# Mutating a nanobody against a bacteriocin immunity protein

The target is a bacteriocin immunity protein from Lactobacillaceae, or possibly one domain of it: MKNRILIWEELDELISDNSLKNAERELFINARNNLNKGKNEQFVAAHLKSQLSFLSFKTPLSAKAVSFFTELSQVYLGYGRRDNISF

The starting binder is a nanobody: QVQLQESGGGLVQAGGSLRLSCAASAASVIIDIMGWYRQAPGKERAAAAAANSDGSTYAADSVKGRFTISRDNAKNTVYLQMNSLKPEDTAVYYCAALVLTYSLTRYWGQGTQVTVSS

Predicted structure:
Amino acid sequence: MKNRILIWEELDELISDNSLKNAERELFINARNNLNKGKNEQFVAAHLKSQLSFLSFKTPLSAKAVSFFTELSQVYLGYGRRDNISF
Amino acid sequence: QVQLQESGGGLVQAGGSLRLSCAASAASVIIDIMGWYRQAPGKERAAAAAANSDGSTYAADSVKGRFTISRDNAKNTVYLQMNSLKPEDTAVYYCAALVLTYSLTRYWGQGTQVTVSS
């Protein structure tokens, strides 16, 4: 099971990573800002996953953004989905 | 593996409506986002509308207010209700699905032609 504390430290490292696209970095900065304002981590994760999904639909994500998106989805599995779906 | 089957395209007069459907055959795979691209003659393929698994949606500015996307997660199916159609909406409409597992994989439908006559 992935450590939730470590995921947000990874996000902070990515914000400074030159390999990220500007649109990706802006999403990560917004997520960190929401965490700093005291917003719920599950809400911040669900929102970031949704934003990354839409960004990835419009344009290819960088490799590190894909890796982080995959990790985020595993750490917060099931959050941000409509729970009326059984499978 | 995800296979996408589109339906609902065709010829319609300006001001008319069409409803596109796209069903994914994807046993045991949860599709993170599904939606539609379109490619008009001589143009690049561009995202038109998308529906996330959480029920949130996106629509490009050029179709906002006229196109409504909806998604039935139980059926892995997305629907595009296209109202107030204009000749500028004439394009091949491609269903697309993104699956996030160990990587991000994009699957494409074969496309369905929408032609809006003036």

The site comprises target helix residues S50, S53, F54, S56, F57, K58, V66, F69, T70 and S73, plus loop residues L61, Y79, G80 and R81. Numbering runs sequentially along each chain, not by an antibody scheme. All structures and binding effects here are computed, not measured.

Each mutant is built on and compared with the template, the best design so far. Mutations carry forward only where stated.

## I30Y and N52S

Binder I30 (CDR1) rests on target R81, while N52 (CDR2) hydrogen-bonds to target S50 and lies against F54. What do tyrosine and serine do here?

Prediction: The pair is predicted to weaken binding. The pose shifts, Y30 finds no lasting partner, and S52 only grazes target S50. Serine may be too short to replace asparagine.

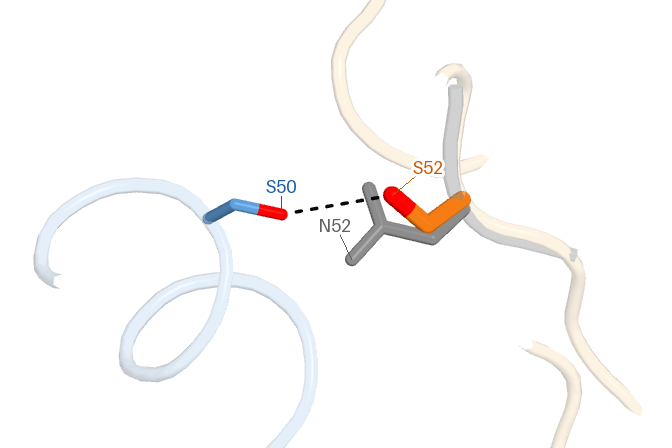
N52S near target S50, with the old binder overlaid on the new pose (old side chain gray, new orange, target blue). In every panel, a dashed line is a polar contact in that particular model; the text goes by what most predictions agree on, which may be fewer bonds.

## N52F and L100R

Binder N52 contacts target S50 and F54, and L100 (CDR3) leans on target F69 and T70. How do two larger residues fare?

Prediction: Predicted affinity is far lower. No reliable pose emerges, so contacts cannot explain the loss.

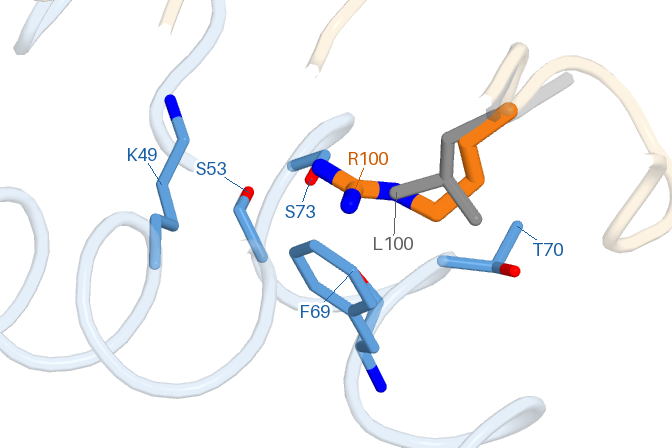
L100R overlaid on the template's pose, with target K49, S53, F69, T70 and S73.

## Y102G and L104P

In CDR3, Y102 brushes target T70, and L104 brushes target S56, L61 and V66. What happens with glycine and proline?

Prediction: The mutant is expected to be a weaker binder. Both positions keep faint contacts, but the pose moves and binder N52 loses its hydrogen bond to target S50. Altered backbone flexibility may reshape the loop.

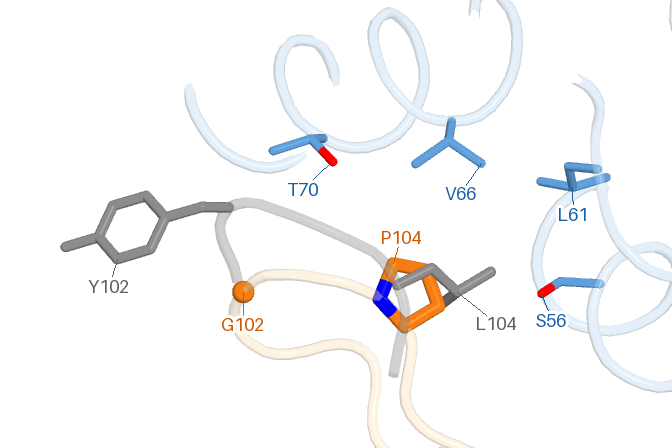
L104P and Y102G with target S56, L61, V66 and T70.

## L98D

Binder L98 (CDR3) sits against target S56 and F57. What does aspartate do there?

Prediction: It is predicted to be deleterious. D98 still touches F57 and hydrogen-bonds to target S53, but the binder shifts and its Y37 loses a hydrogen bond to the F57 backbone. Burying a charge beside that ring probably costs more than the new bond returns.

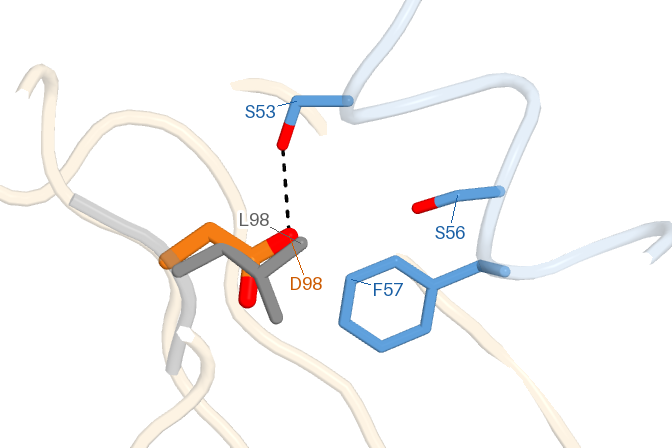
L98D with target S53, S56 and F57, the old binder overlaid on the new pose.

## Y58F and T101P

Binder Y58 (CDR2) lies against target F54 and K58, while T101 (CDR3) skims target T70 and Q74. How do phenylalanine and proline compare?

Prediction: This mutant is predicted to bind worse. F58 keeps both partners, P101 has no stable contact, and binder L100 leaves target T70. Proline may distort CDR3, though neither mutation is tested alone.

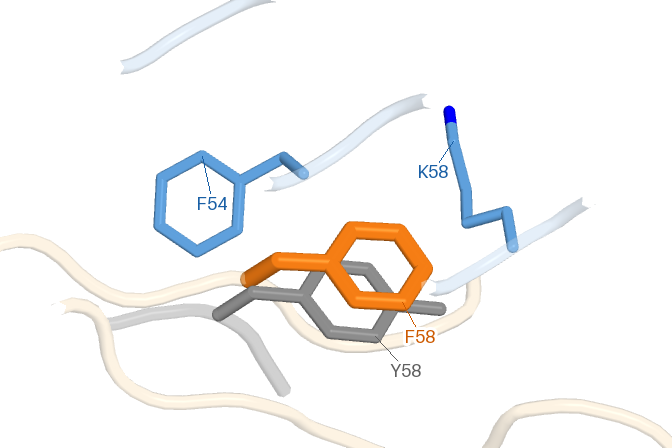
Y58F with target F54 and K58.

## D54H and L100N

Binder D54 (CDR2) lightly touches target S50, G80 and R82, and L100 covers target F69 and T70. What follows from histidine and asparagine?

Prediction: Predicted affinity is lower. In a shifted pose, H54 meets target R82, but N100 holds no steady contact. Losing nonpolar cover over F69 is a plausible cause.

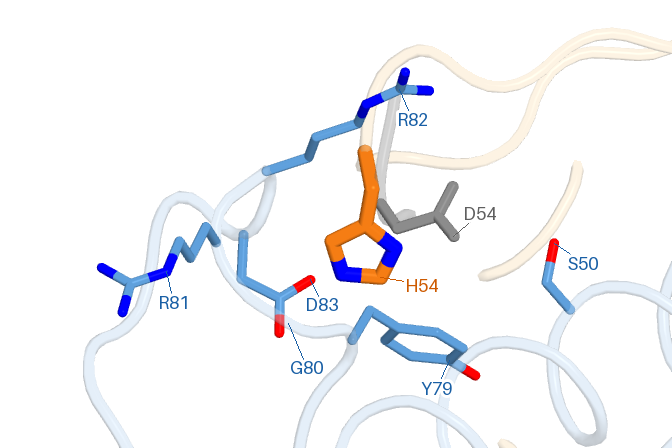
D54H with target S50 and Y79 through D83.

## I33N and N52T

Binder I33 (CDR1) nestles among target S53, F54 and F57, while N52 bonds to target S50 and touches F54. What do asparagine and threonine change?

Prediction: They are predicted to weaken binding. N33 hydrogen-bonds to target S53 and keeps F57 but leaves F54, while T52 retains only F54. The new polar bonds apparently do not repay the lost contacts.

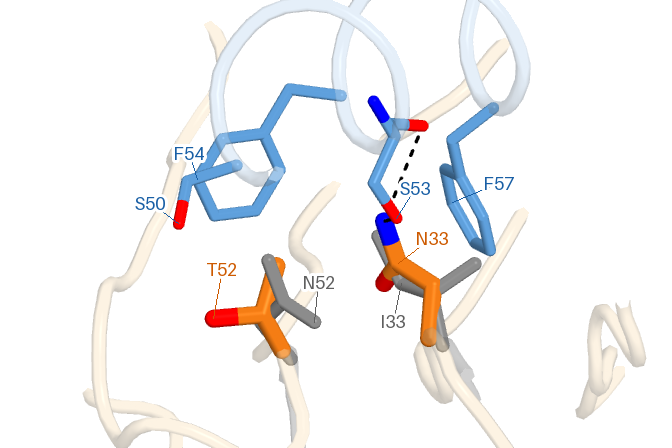
I33N and N52T with target S50, S53, F54 and F57.

## Y102T

Binder Y102 only grazes target T70. Does trading its ring for threonine matter?

Prediction: The mutation is predicted to be about neutral. T102 grazes T70 too. The salt bridge from binder D32 to target R81 disappears, suggesting that neither ring nor bridge contributes much.

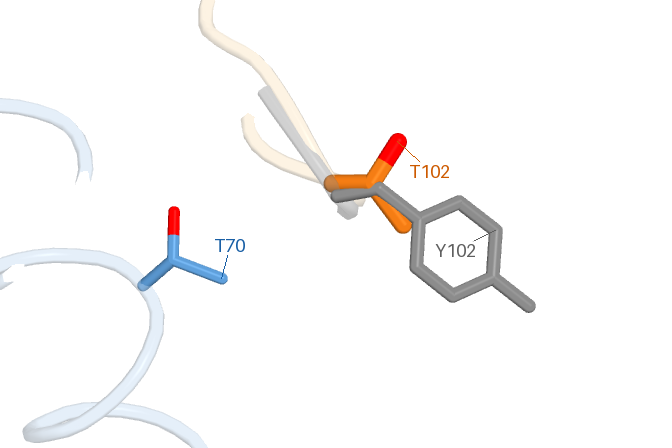
Y102T with target T70.

## N52L and L98Y

Binder N52 engages target S50 and F54, and L98 engages target S56 and F57. How do leucine and tyrosine fare?

Prediction: A weaker binder is expected. L52 touches target S50, S53, F54 and Y79 without a hydrogen bond, and Y98 keeps only F57. The pose shifts, parting binder I33 from F54 and binder A96 from F57, perhaps through crowding.

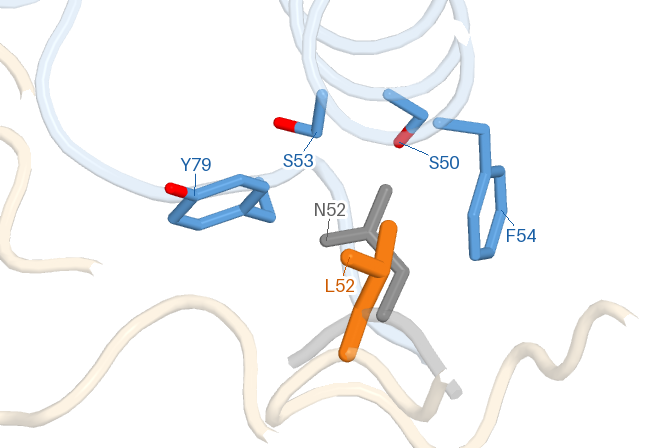
N52L with target S50, S53, F54 and Y79.

## D32I

Binder D32 (CDR1) forms a salt bridge with target R81. What does isoleucine do in its place?

Prediction: It is predicted to strengthen binding, and D32I joins the template. I32 settles against target F69, and binder N52 adds a hydrogen bond to the target S50 backbone. Covering an aromatic ring is probably worth more than a charge pair that competes with water.

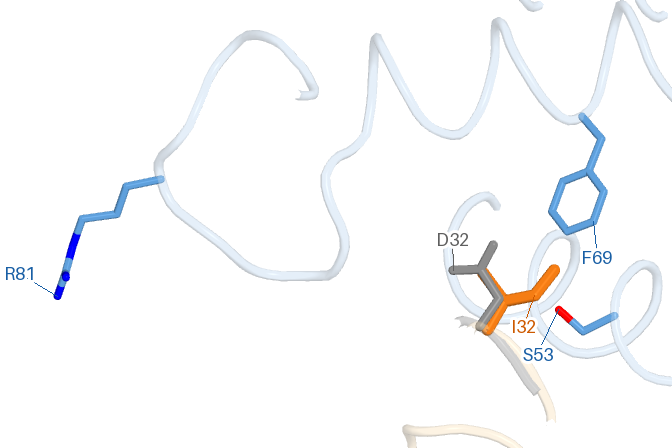
D32I with target S53, F69 and R81.

## I33L and N52K

Binder I33 contacts target S53, F54 and F57, while N52 touches F54 and bonds to target S50 through both its side chain and backbone. What about leucine and lysine?

Prediction: The mutant is predicted to bind worse. Both positions keep their partners, but the S50 backbone bond goes, and target F57 loses its contact with binder A96 and its hydrogen bond from binder R106. The new shapes may disturb the fit around F57.

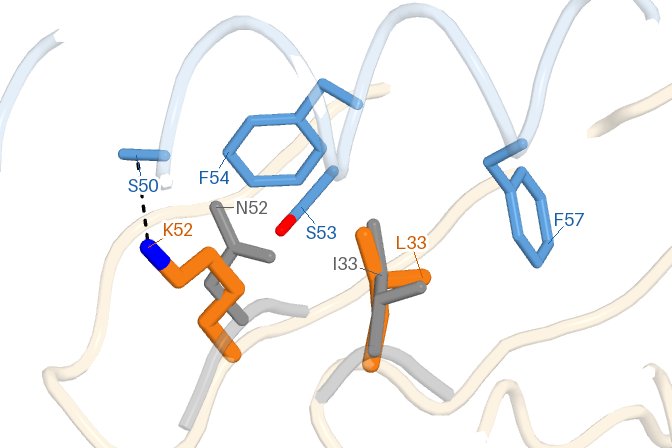
N52K and I33L with target S50, S53, F54 and F57.

## T101S

Binder T101 brushes target T70. What does removing its methyl group do?

Prediction: Predicted affinity is essentially unchanged. S101 makes the same faint contact, so the methyl seems dispensable.

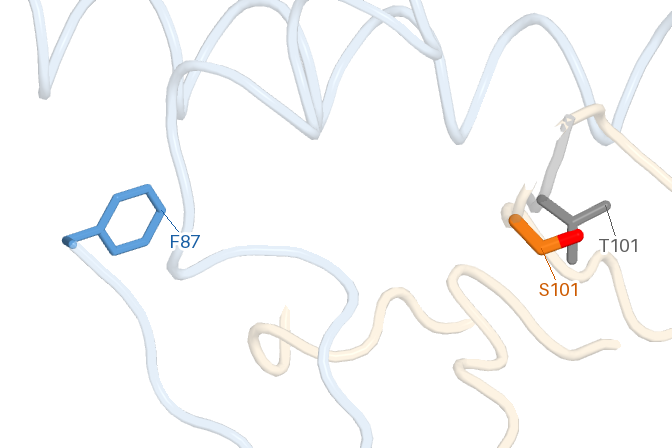
T101S with target F87.

## S53I and D54G

In CDR2, binder S53 has no regular partner, and D54 skims target S50. How do isoleucine and glycine compare?

Prediction: The pair is predicted to be beneficial, and both enter the template. I53 reaches target Y79 and F87, while G54 brushes Y79 and R81. New hydrogen bonds link binder Y37 to the target K58 backbone, and the binder T101 backbone to target T70. Added nonpolar contact may help, with glycine perhaps easing the turn.

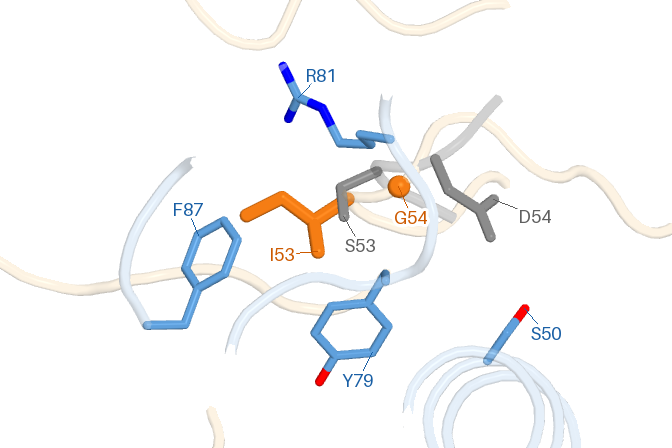
D54G and S53I with target S50, Y79, R81 and F87.

## A50S and L98N

Binder A50 (CDR2) touches target F57, and L98 touches target S56 and F57. What happens when both become polar?

Prediction: This mutant is expected to be a stronger binder and becomes the template. Binder S50 stays against F57, while N98 hydrogen-bonds to the backbone and side chain of target S56. Unlike aspartate, asparagine is uncharged and can donate hydrogen bonds, which may suit this spot, though A50S could share the credit.

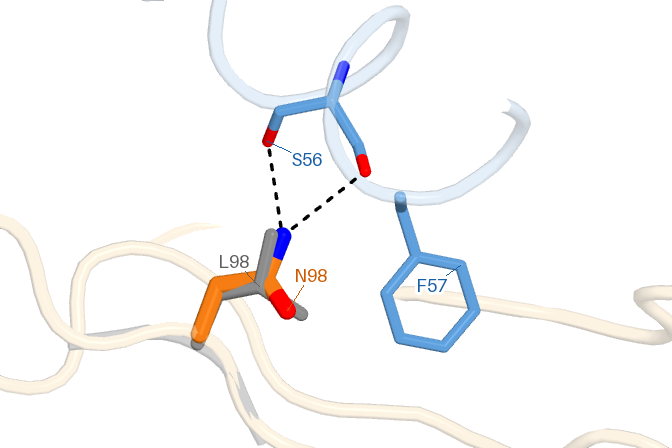
L98N with target S56 and F57.

## S56G

Binder S56 (CDR2) rests on target F54. What does removing its side chain do?

Prediction: The change is predicted to be roughly neutral. G56 hardly reaches F54, suggesting that the serine contact adds little.

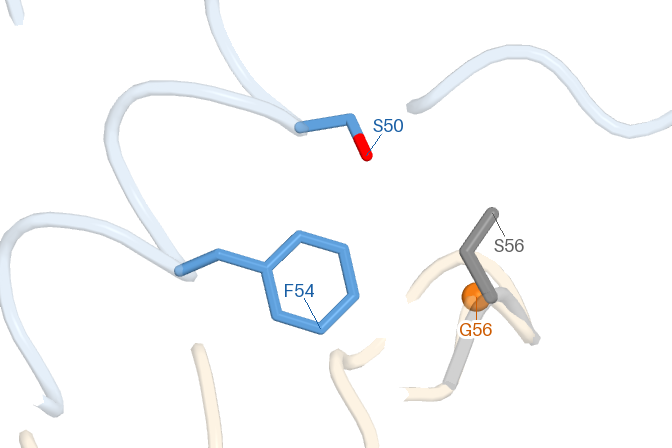
S56G with target S50 and F54.

## S56V and L104F

Binder S56 meets target F54, and L104 now meets target V66. How do larger nonpolar residues fare?

Prediction: They are predicted to weaken binding. Both keep their partners, with V56 adding target R81 and F104 adding target S56. The contacts do not explain the decline.

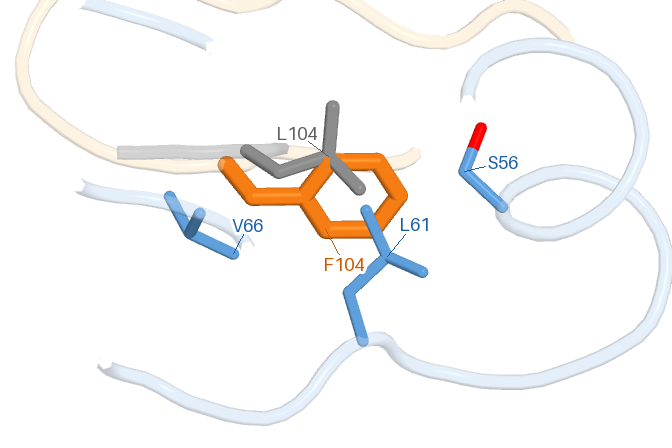
L104F with target S56, L61 and V66.

## S50H and R106P

Binder S50 and R106 (CDR3) both touch target F57, and R106 hydrogen-bonds to the backbone of target S56 and F57. What do histidine and proline do?

Prediction: The mutant is predicted to bind far worse, and its pose is uncertain. Proline cannot supply arginine's hydrogen bonds, and histidine may crowd F57; either could be responsible.

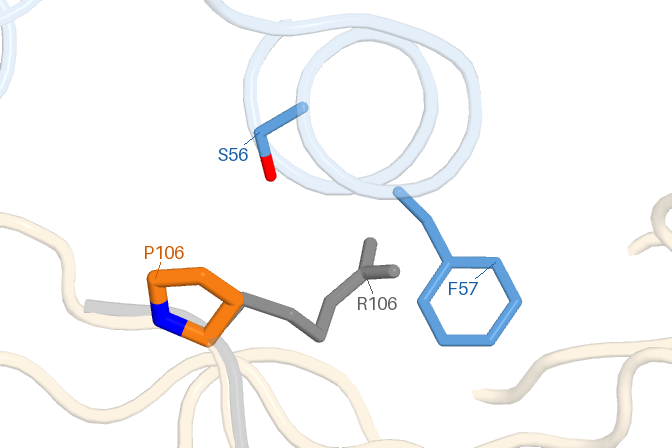
R106P overlaid on the template's pose, with target S56 and F57.

## I32P and A96P

Binder I32 lies against target F69, and A96 (CDR3) against target F57. What if both become proline?

Prediction: Predicted affinity is lower. Both contacts persist, but binder L100 leaves F69 and T101 loses its hydrogen bond to target T70. Backbone constraints may displace CDR3.

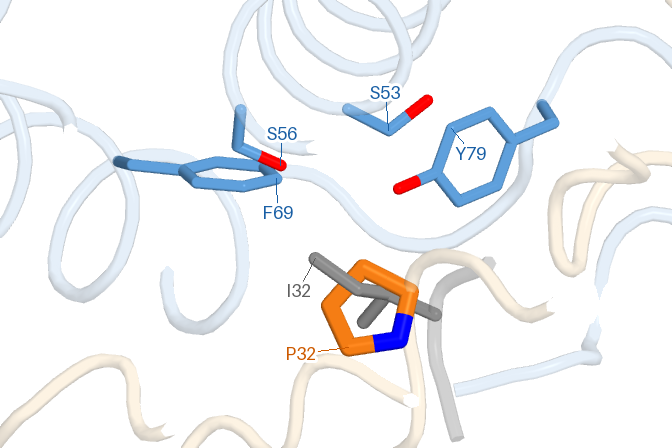
I32P with target S53, S56, F69 and Y79.

## What this target wants

The best design carries D32I, A50S, S53I, D54G and L98N, and is predicted to bind far better than the start, with a confidently modelled interface: QVQLQESGGGLVQAGGSLRLSCAASAASVIIIIMGWYRQAPGKERAAAASANIGGSTYAADSVKGRFTISRDNAKNTVYLQMNSLKPEDTAVYYCAANVLTYSLTRYWGQGTQVTVSS

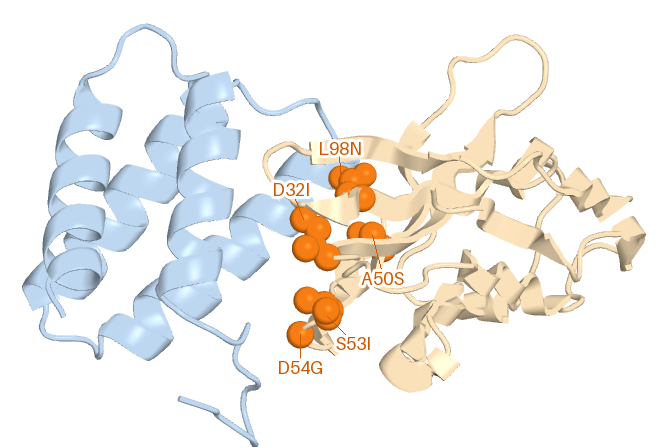
The final complex, with the target pale blue, the binder pale orange and side chains that differ from the start as orange spheres.

The predictions favor a close fit around the target's aromatic rings. Binder I33, Y37, A47, S50, A96 and R106 surround target F57, while binder I33, N52 and Y58 cover target F54. Aliphatic side chains suit binder positions 32 and 100, facing target F69, and position 53, facing target Y79.

They also favor well-placed hydrogen bonds: from binder N52 to target S50 and S53, from an uncharged N98 to target S56, and from Y37 and R106 to the target backbone around F57. Binder positions 56, 101 and 102 tolerate smaller residues, and the salt bridge to target R81 appears expendable.

The predictions disfavor a negative charge at binder position 98. On the less certain evidence of paired mutations, they also argue against replacing N52, I33 or R106, putting polar residues at 100 or bulk at 50, and introducing proline into CDR3.